The nanobody covered a patch of the bacterial RNA-binding protein KhpA where largely hydrophobic helical surface lies beside the C-terminal β-strand, with charged residues around the rim. None of these nanobodies was made or assayed, so every structure and binding effect here is computed.

Target sequence: MSDLLVYMAKSLVNNPDEVNVKKTERGNTVIFELSVAPDDMGKIIGKNGKRAQAIRSIMKAKYLKTGKRVVVDIVG

Starting nanobody: QVQLVESGGGMVQPGGSLRLSCAASGFTSSLKNLSWVRRAPGKGPEWVSTIDLRDGRTGYAESVEGRFTISRDNAKNTLYLQMNSLKPEDTALYYCAKFKIPWDDQGLFYWGQGTQVTVSS

In silico complex, binder last:
């Protein structure tokens, strides 16, 4: 499942080798922490944040039937 | 938790310069990067620049590259944005922010009250 987030991020950025996703589970919550190179932040965010919102929506939809809460954080 | 306070805005003529500051306090050692984001009148938020607080690498929006410089002073826990060759289209409320994609549709940027930059003749 983190493979989907990694795939989406790598397709958007100029520095795919710097894409990193850390998955943490806390109870019924799954936290994905996405890291990208500083010059790729704009590519992940997109115009008015719309690309980042789409990424979150895709991840939420993917986990909908599991009953788990999904958090996607762009760390640092 | 981290608190971010922006300052240094003002009114300048086209071609002028300003230096914005962002004072960070709280658990600042947990931050990986910080960003400058701006919101022009009637427009949505626009990412301006990011610095990686650990290794100093930087990124810039195409619209500001070559004119703006992000930097930091770790001793003062302070982030800076040096803005040169200012244009009227740089007029905006500028925020120091960390970008986040929250689960519950909170904003994509977590920022303070901002500092106003106005560029006009």
């Amino acid at each position: 499942m983190s493979d989907l987030l990694v795939y989406m991020a790598k397709s958007l950025v100029n520095n795919p080798d710097e894409v990193n996703v850390k998955k943490t589970e806390r109870g019924n919550t799954v936290i994905f922490e996405l890291s990208v190179a500083p010059d790729d932040m704009g590519k992940i965010i997109g115009k008015n944040g719309k690309r980042a919102q789409a990424i979150r929506s895709i991840m939420k939809a993917k986990y909908l039937k599991t009953g788990k809460r999904v958090v996607v954080d762009i760390v640092g | 938790q981290v608190q971010l306070v922006e300052s240094g805005g003002g009114m300048v003529q086209p071609g002028g310069s300003l230096r914005l500051s962002c004072a960070a306090s709280g658990f600042t050692s947990s931050l990986k990067n910080l960003s400058w984001v701006r919101r022009a009148p009637g427009k949505g938020p626009e990412w301006v620049s990011t610095i990686d607080l650990r290794d100093g690498r930087t990124g810039y929006a195409e619209s500001v590259e070559g004119r703006f410089t992000i930097s930091r002073d770790n001793a003062k826990n302070t982030l800076y944005l040096q803005m040169n060759s200012l244009k009227p289209e740089d007029t905006a409320l500028y925020y120091c922010a960390k970008f986040k994609i929250p689960w519950d549709d909170q904003g994509l940027f977590y920022w303070g009250q901002g500092t106003q930059v106005t560029v006009s003749s």

Numbering runs sequentially along each chain, with no antibody scheme. Each variant was compared with the parent, meaning the best design up to that point.

N33D/K100I/P102V greatly improved predicted binding and became the parent. In CDR1, Asp33 kept the asparagine's hydrogen bond to the backbone of target Gly76 and added contact with Val75, while binder Lys32 gained a salt bridge to target Glu33. In CDR3, Ile100 lay against target Val71, whereas the lysine had met Asp73, and Val102 only grazed the surface. The β-branched residues may suit an extended loop beside the target strand, but no single substitution can be credited.

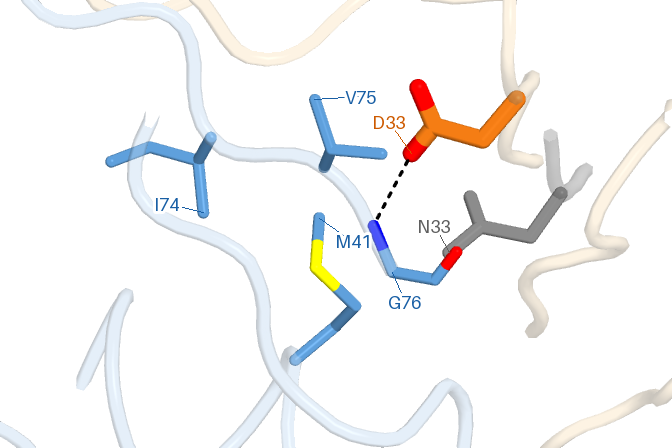
N33D near target Val75 and Gly76, with the old side chain gray, the new one orange and target residues blue. In every panel, a dashed line is a polar contact in that particular model; some don't hold up in repeat predictions, and the text doesn't count them.

With D33L, computed binding went down. Leucine reached target Met41 but gave up the hydrogen bond to Gly76, and the salt bridge from binder Lys32 disappeared. A polar partner for the target's last residue seemed worth more than extra hydrophobic contact.

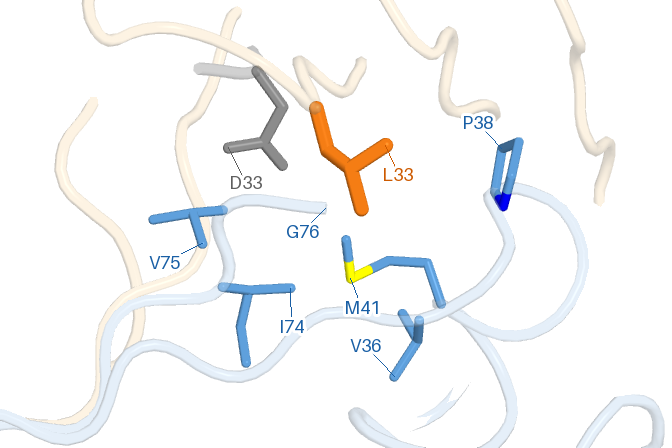
D33L beside target Met41, Val75 and Gly76.

Q106D left predicted binding essentially unchanged, and the parent stayed. This CDR3 position hydrogen-bonded to target Arg56 through its backbone, which aspartate could do just as well.

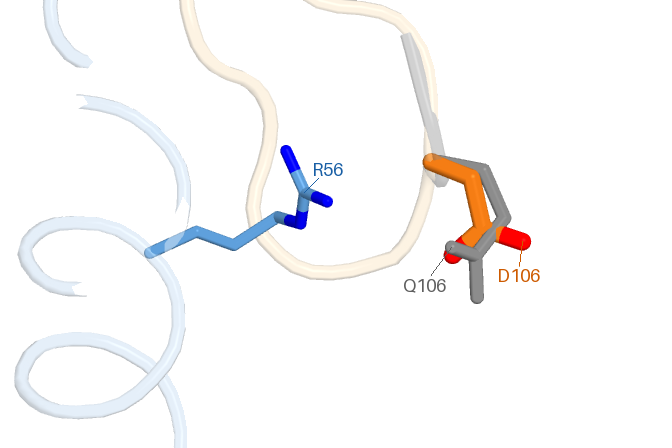
Q106D with target Arg56.

G59F sent computed binding sharply down. In CDR2, Gly59 had sat at the edge of contact with target Pro38 and Asp39. A phenyl ring probably had no room there, though the variant could not be placed reliably on the target, so its contacts are unknown.

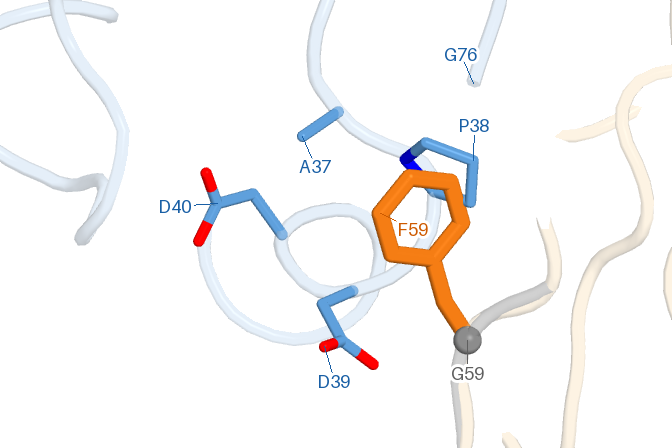
G59F overlaid on the parent's pose, near target Pro38 and Asp39.

Predicted binding was also greatly reduced by F99L. The CDR3 phenylalanine had nestled among target Met41, Ile44, Ile45, Ala52 and Ile74, bridging helices and strand. Leucine preserved the main-chain hydrogen bond with Ile74 but packed only against Ile45, suggesting that it was too small for this hydrophobic hollow.

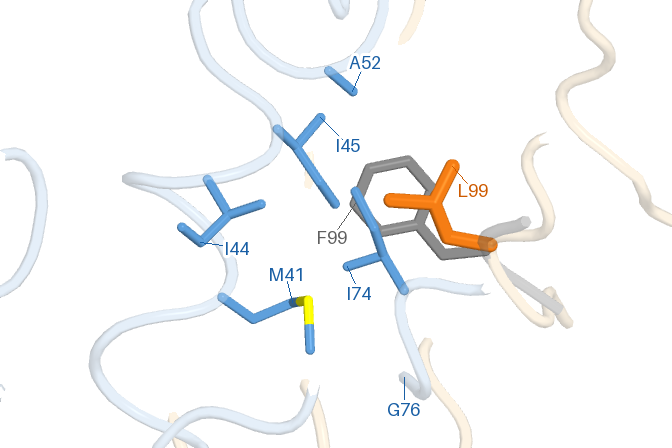
F99L among target Met41, Ile44, Ile45, Ala52 and Ile74.

T58I made no appreciable difference to computed binding and was not kept. Either side chain at this CDR2 position merely skimmed target Pro38 and Asp39.

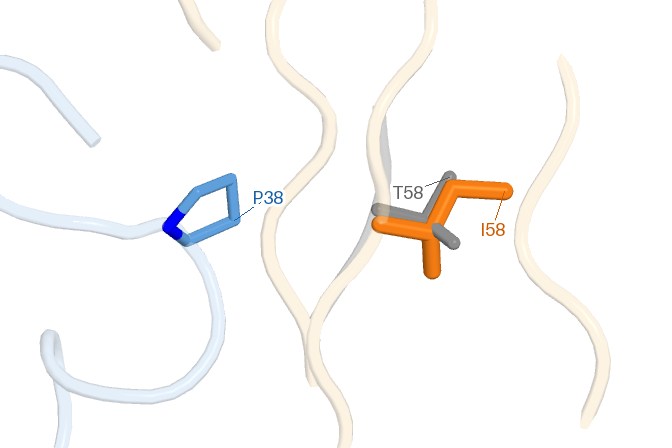
T58I near target Pro38.

D52R improved predicted binding and was carried forward. The CDR2 aspartate had hardly reached the target, whereas arginine rested against Pro38 and hydrogen-bonded to the Gly76 backbone, although binder Thr50 lost contact with both. Its greater length and ability to donate hydrogen bonds plausibly explain the gain.

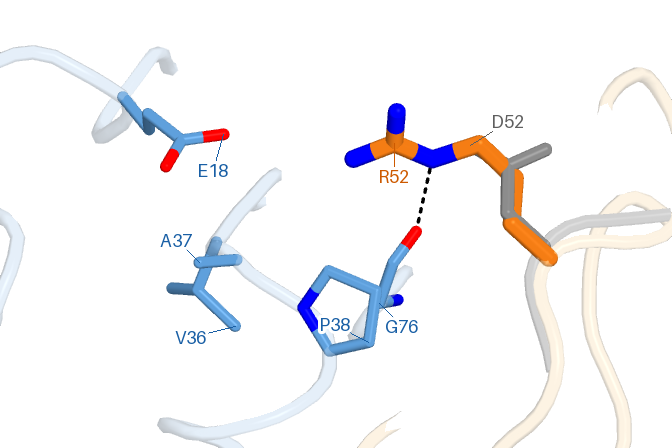
D52R with target Glu18, Pro38 and Gly76.

Computed binding fell steeply with G59S/F99I/D105S. Ser59 added a hydrogen bond to the backbone of target Pro38, while Ile99 and Ser105 retained their predecessors' partners. Elsewhere, binder Arg52 lost its bond to target Gly76, and framework Trp47 left target Asp39. Crowding at 59 or loss of the ring at 99 could be responsible, but the contacts hardly explain so large a drop.

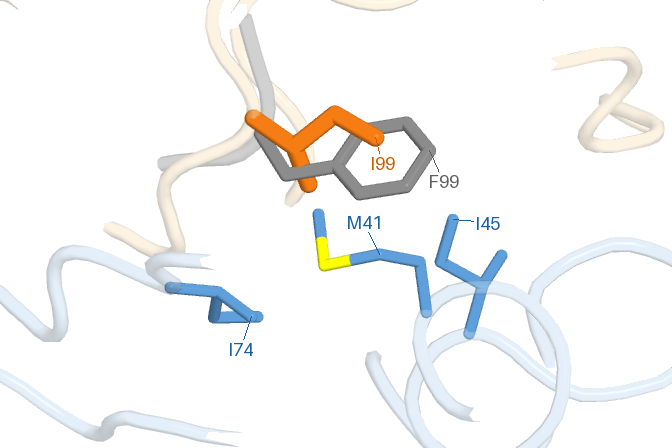
F99I against target Met41, Ile45 and Ile74.

K98Y/I100F/I101Y greatly reduced predicted binding. Binder Lys98 had formed a salt bridge with target Asp73, and Ile100 had touched Val71. Binder Ile101 had tucked against target Ala52, Ile55, Arg56, Met59 and Ile74 while pairing its backbone with Val72. The aromatic replacements made glancing contact at most, and binder Phe99 lost its main-chain bond too. Together they apparently pried CDR3 off the strand.

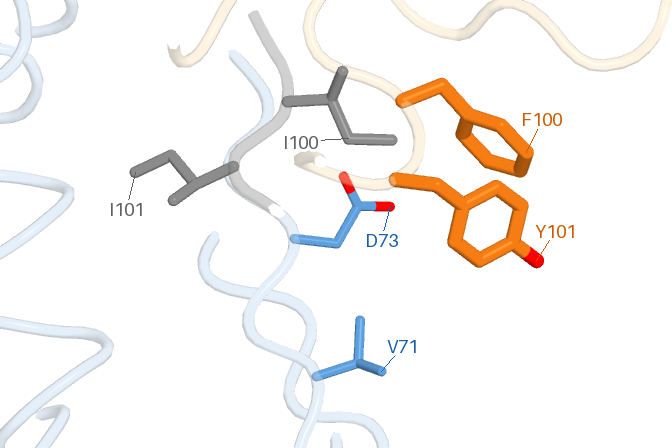
I101Y and I100F near target Val71 and Asp73, with the parent overlaid on the variant's pose.

Q106D, now on the Arg52 parent, again left computed binding about level and was set aside. The backbone kept a hydrogen bond to target Gln53 and lost one to Arg56, at no evident cost.

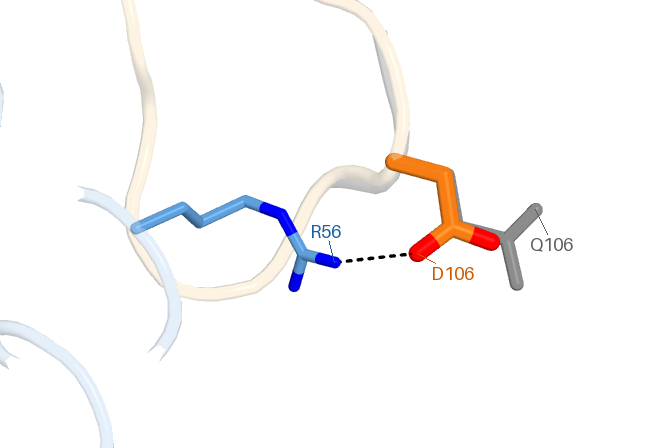
Q106D beside target Arg56.

Predicted binding was reduced by G107V. Valine gained contact with target Ala52 and Gln53, but the backbone bonds from binder Gly107 and Asp105 to target Arg56 were lost, as was CDR3 packing against target Met59. A branched side chain may have distorted a turn that glycine accommodated.

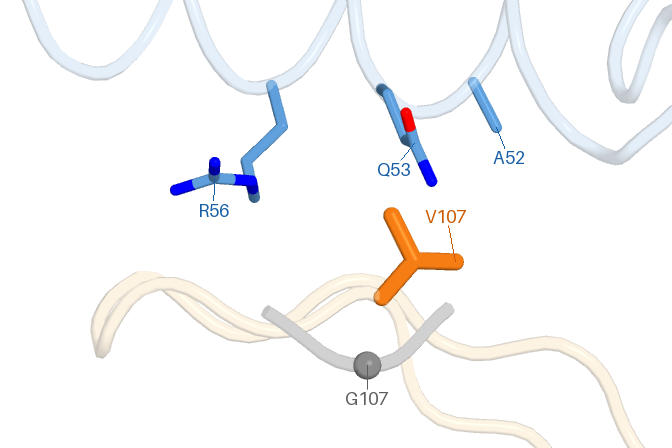
G107V with target Ala52, Gln53 and Arg56.

Q106L lowered computed binding. The backbone bonds to target Gln53 and Arg56 gave way to a faint contact with Arg56, and neighbouring binder Gly107 lost its bond as well. Since aspartate was tolerated, this part of the loop may need a polar residue to hold its shape.

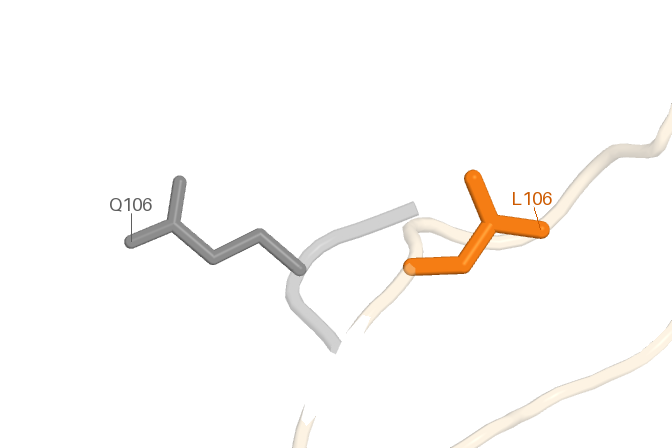
Q106L with the parent overlaid on the variant's pose and no target residue near enough to draw.

For R52Y/V102Y/W103D, predicted binding went down. Binder Trp103 had spread across target Met59, Lys60, Leu64, Lys68, Arg69 and Val70, pairing its backbone with Val70, whereas aspartate offered only a salt bridge to Arg69. Both tyrosines found new contacts, including hydrogen bonds to target Val36 and Val72, but binder positions 33 and 52 no longer bonded to Gly76. The losses presumably outweighed the gains, though each substitution's share is unclear.

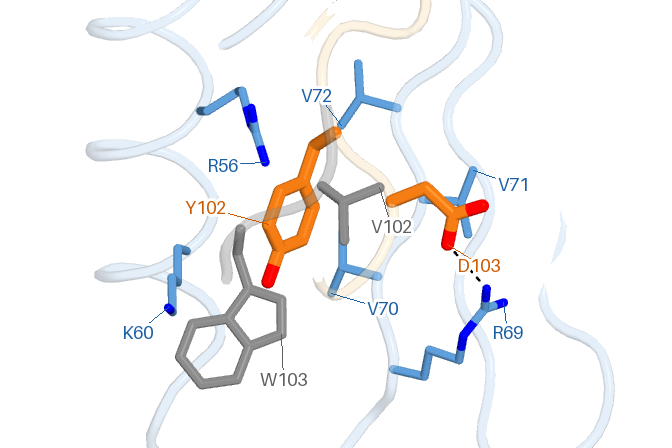
W103D and V102Y near target Arg56, Lys60, Arg69 and Val70, with the parent overlaid on the variant's pose.

W103V raised computed binding and joined the parent. Valine covered less surface, but kept target Met59, Lys60 and Val70, preserved the main-chain pairing and added a backbone bond to Arg56, which binder Gln106 and Gly107 released. A compact, strand-favoring hydrophobic residue seemed sufficient here.

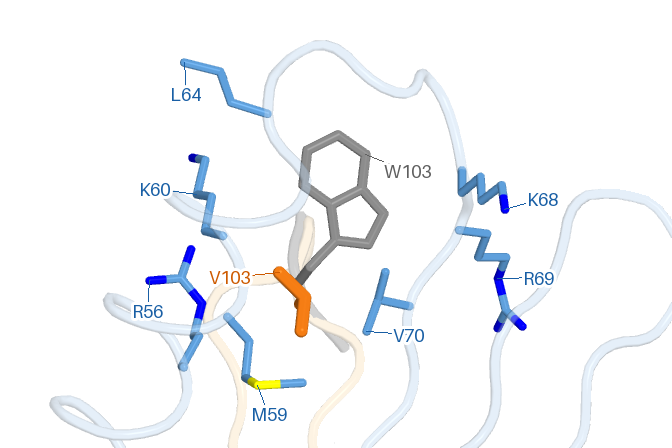
W103V among target Arg56, Met59, Lys60 and Val70.

T58I/F99S/D105E caused a large reduction in predicted binding. Ser99 hydrogen-bonded to target Asp73 in place of all the ring's packing and the pairing with Ile74, and Glu105 lacked the backbone bond to target Arg56. T58I had been neutral alone and even leucine had been costly at 99, so F99S is the likeliest cause, although D105E may have contributed.

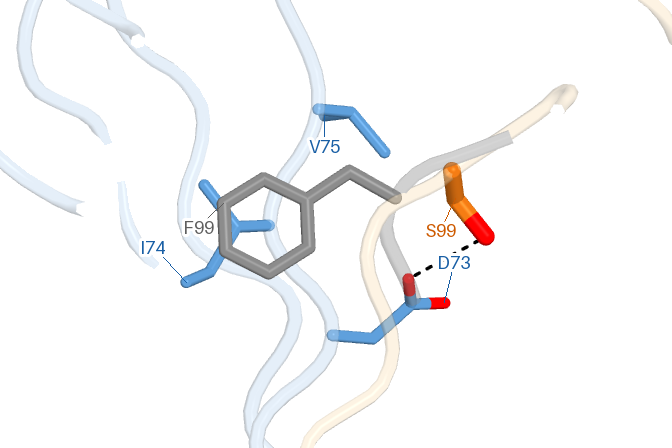
F99S near target Asp73, Ile74 and Val75, with the parent overlaid on the variant's pose.

Computed binding dropped heavily with D33S/G59S/I100S. Ser33 still bonded to target Gly76, while Ser100 traded packing against target Val71 for a hydrogen bond to Asp73. Ser59 pressed against target Pro38 and Asp39, and as in the earlier G59S variant, binder Trp47 lost Asp39 and binder Arg52 its bond to Gly76. That recurrence hints that even a small side chain at 59 shifts the binder.

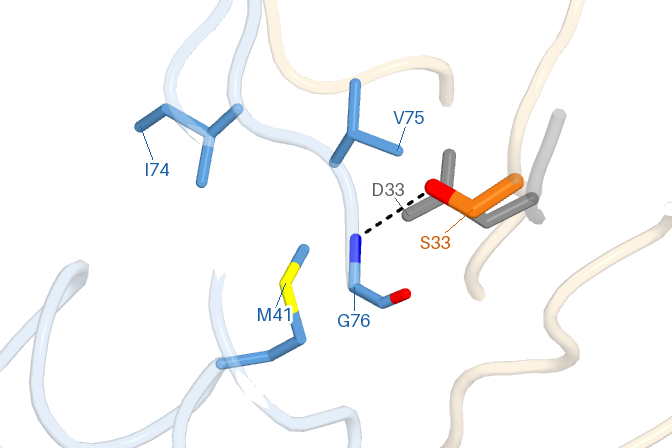
D33S, from the combined variant, near target Val75 and Gly76.

D33S alone left predicted binding about the same and was not adopted. Serine gave up target Val75 but maintained the Gly76 hydrogen bond. This points to G59S, I100S or both as the source of the preceding loss.

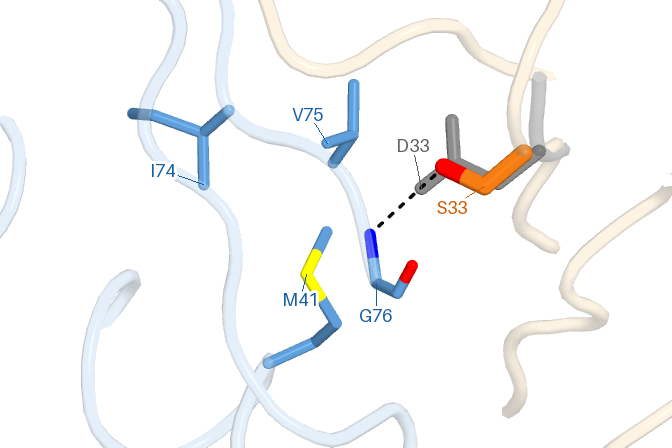
D33S with target Met41, Ile74, Val75 and Gly76.

D33M reduced computed binding. Methionine lay against target Met41, Val75 and Gly76, but neither it nor binder Arg52 hydrogen-bonded to Gly76, and binder Lys32 lost its salt bridge. As with leucine, hydrophobic bulk appeared to disrupt the polar contacts around the target's C-terminus.

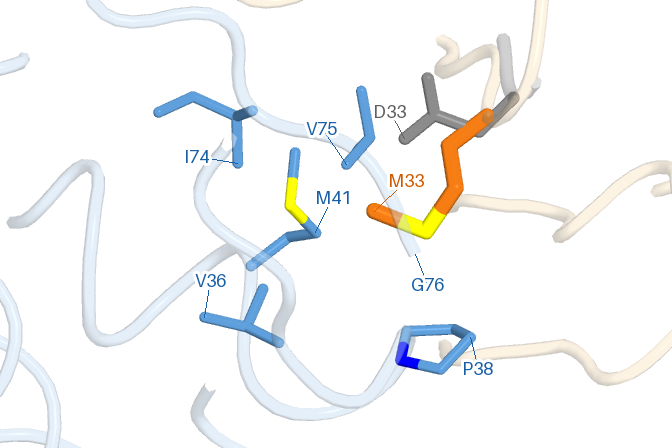
D33M beside target Met41, Val75 and Gly76.

The best design overall carried N33D/D52R/K100I/P102V/W103V, with a confidently modelled interface and predicted binding greatly improved over the start.

Final nanobody: QVQLVESGGGMVQPGGSLRLSCAASGFTSSLKDLSWVRRAPGKGPEWVSTIRLRDGRTGYAESVEGRFTISRDNAKNTLYLQMNSLKPEDTALYYCAKFIIVVDDQGLFYWGQGTQVTVSS

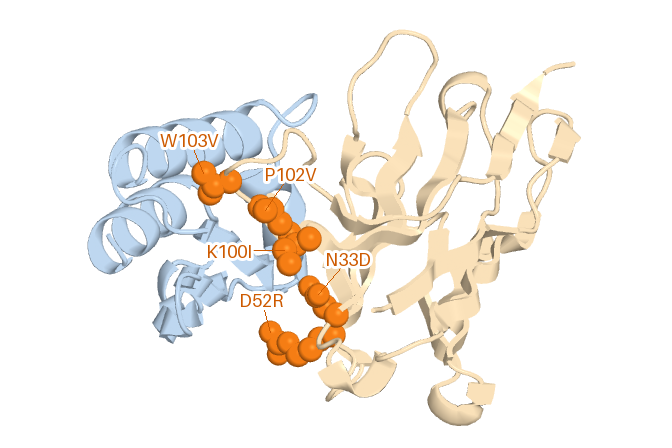
The final complex, with the target pale blue, the binder pale orange and side chains that differ from the start as orange spheres.

Against this surface, the predictions favor a CDR3 that runs along the C-terminal strand, with the backbones of binder positions 99, 101 and 103 paired to target Ile74, Val72 and Val70. Position 99 does best with phenylalanine in the hydrophobic hollow, and 103 with compact valine. Isoleucines at 100 and 101, and Lys98 opposite target Asp73, also look favorable, though they were only changed in combination. Around target Gly76, the preference is for a small polar residue at binder position 33 and a long donor such as arginine at 52.

The predictions argue for keeping glycine at binder positions 59 and 107 and a polar residue at 106. They argue against shrinking Phe99, placing hydrophobic residues at 33, or loading 98, 100 and 101 with aromatic rings together.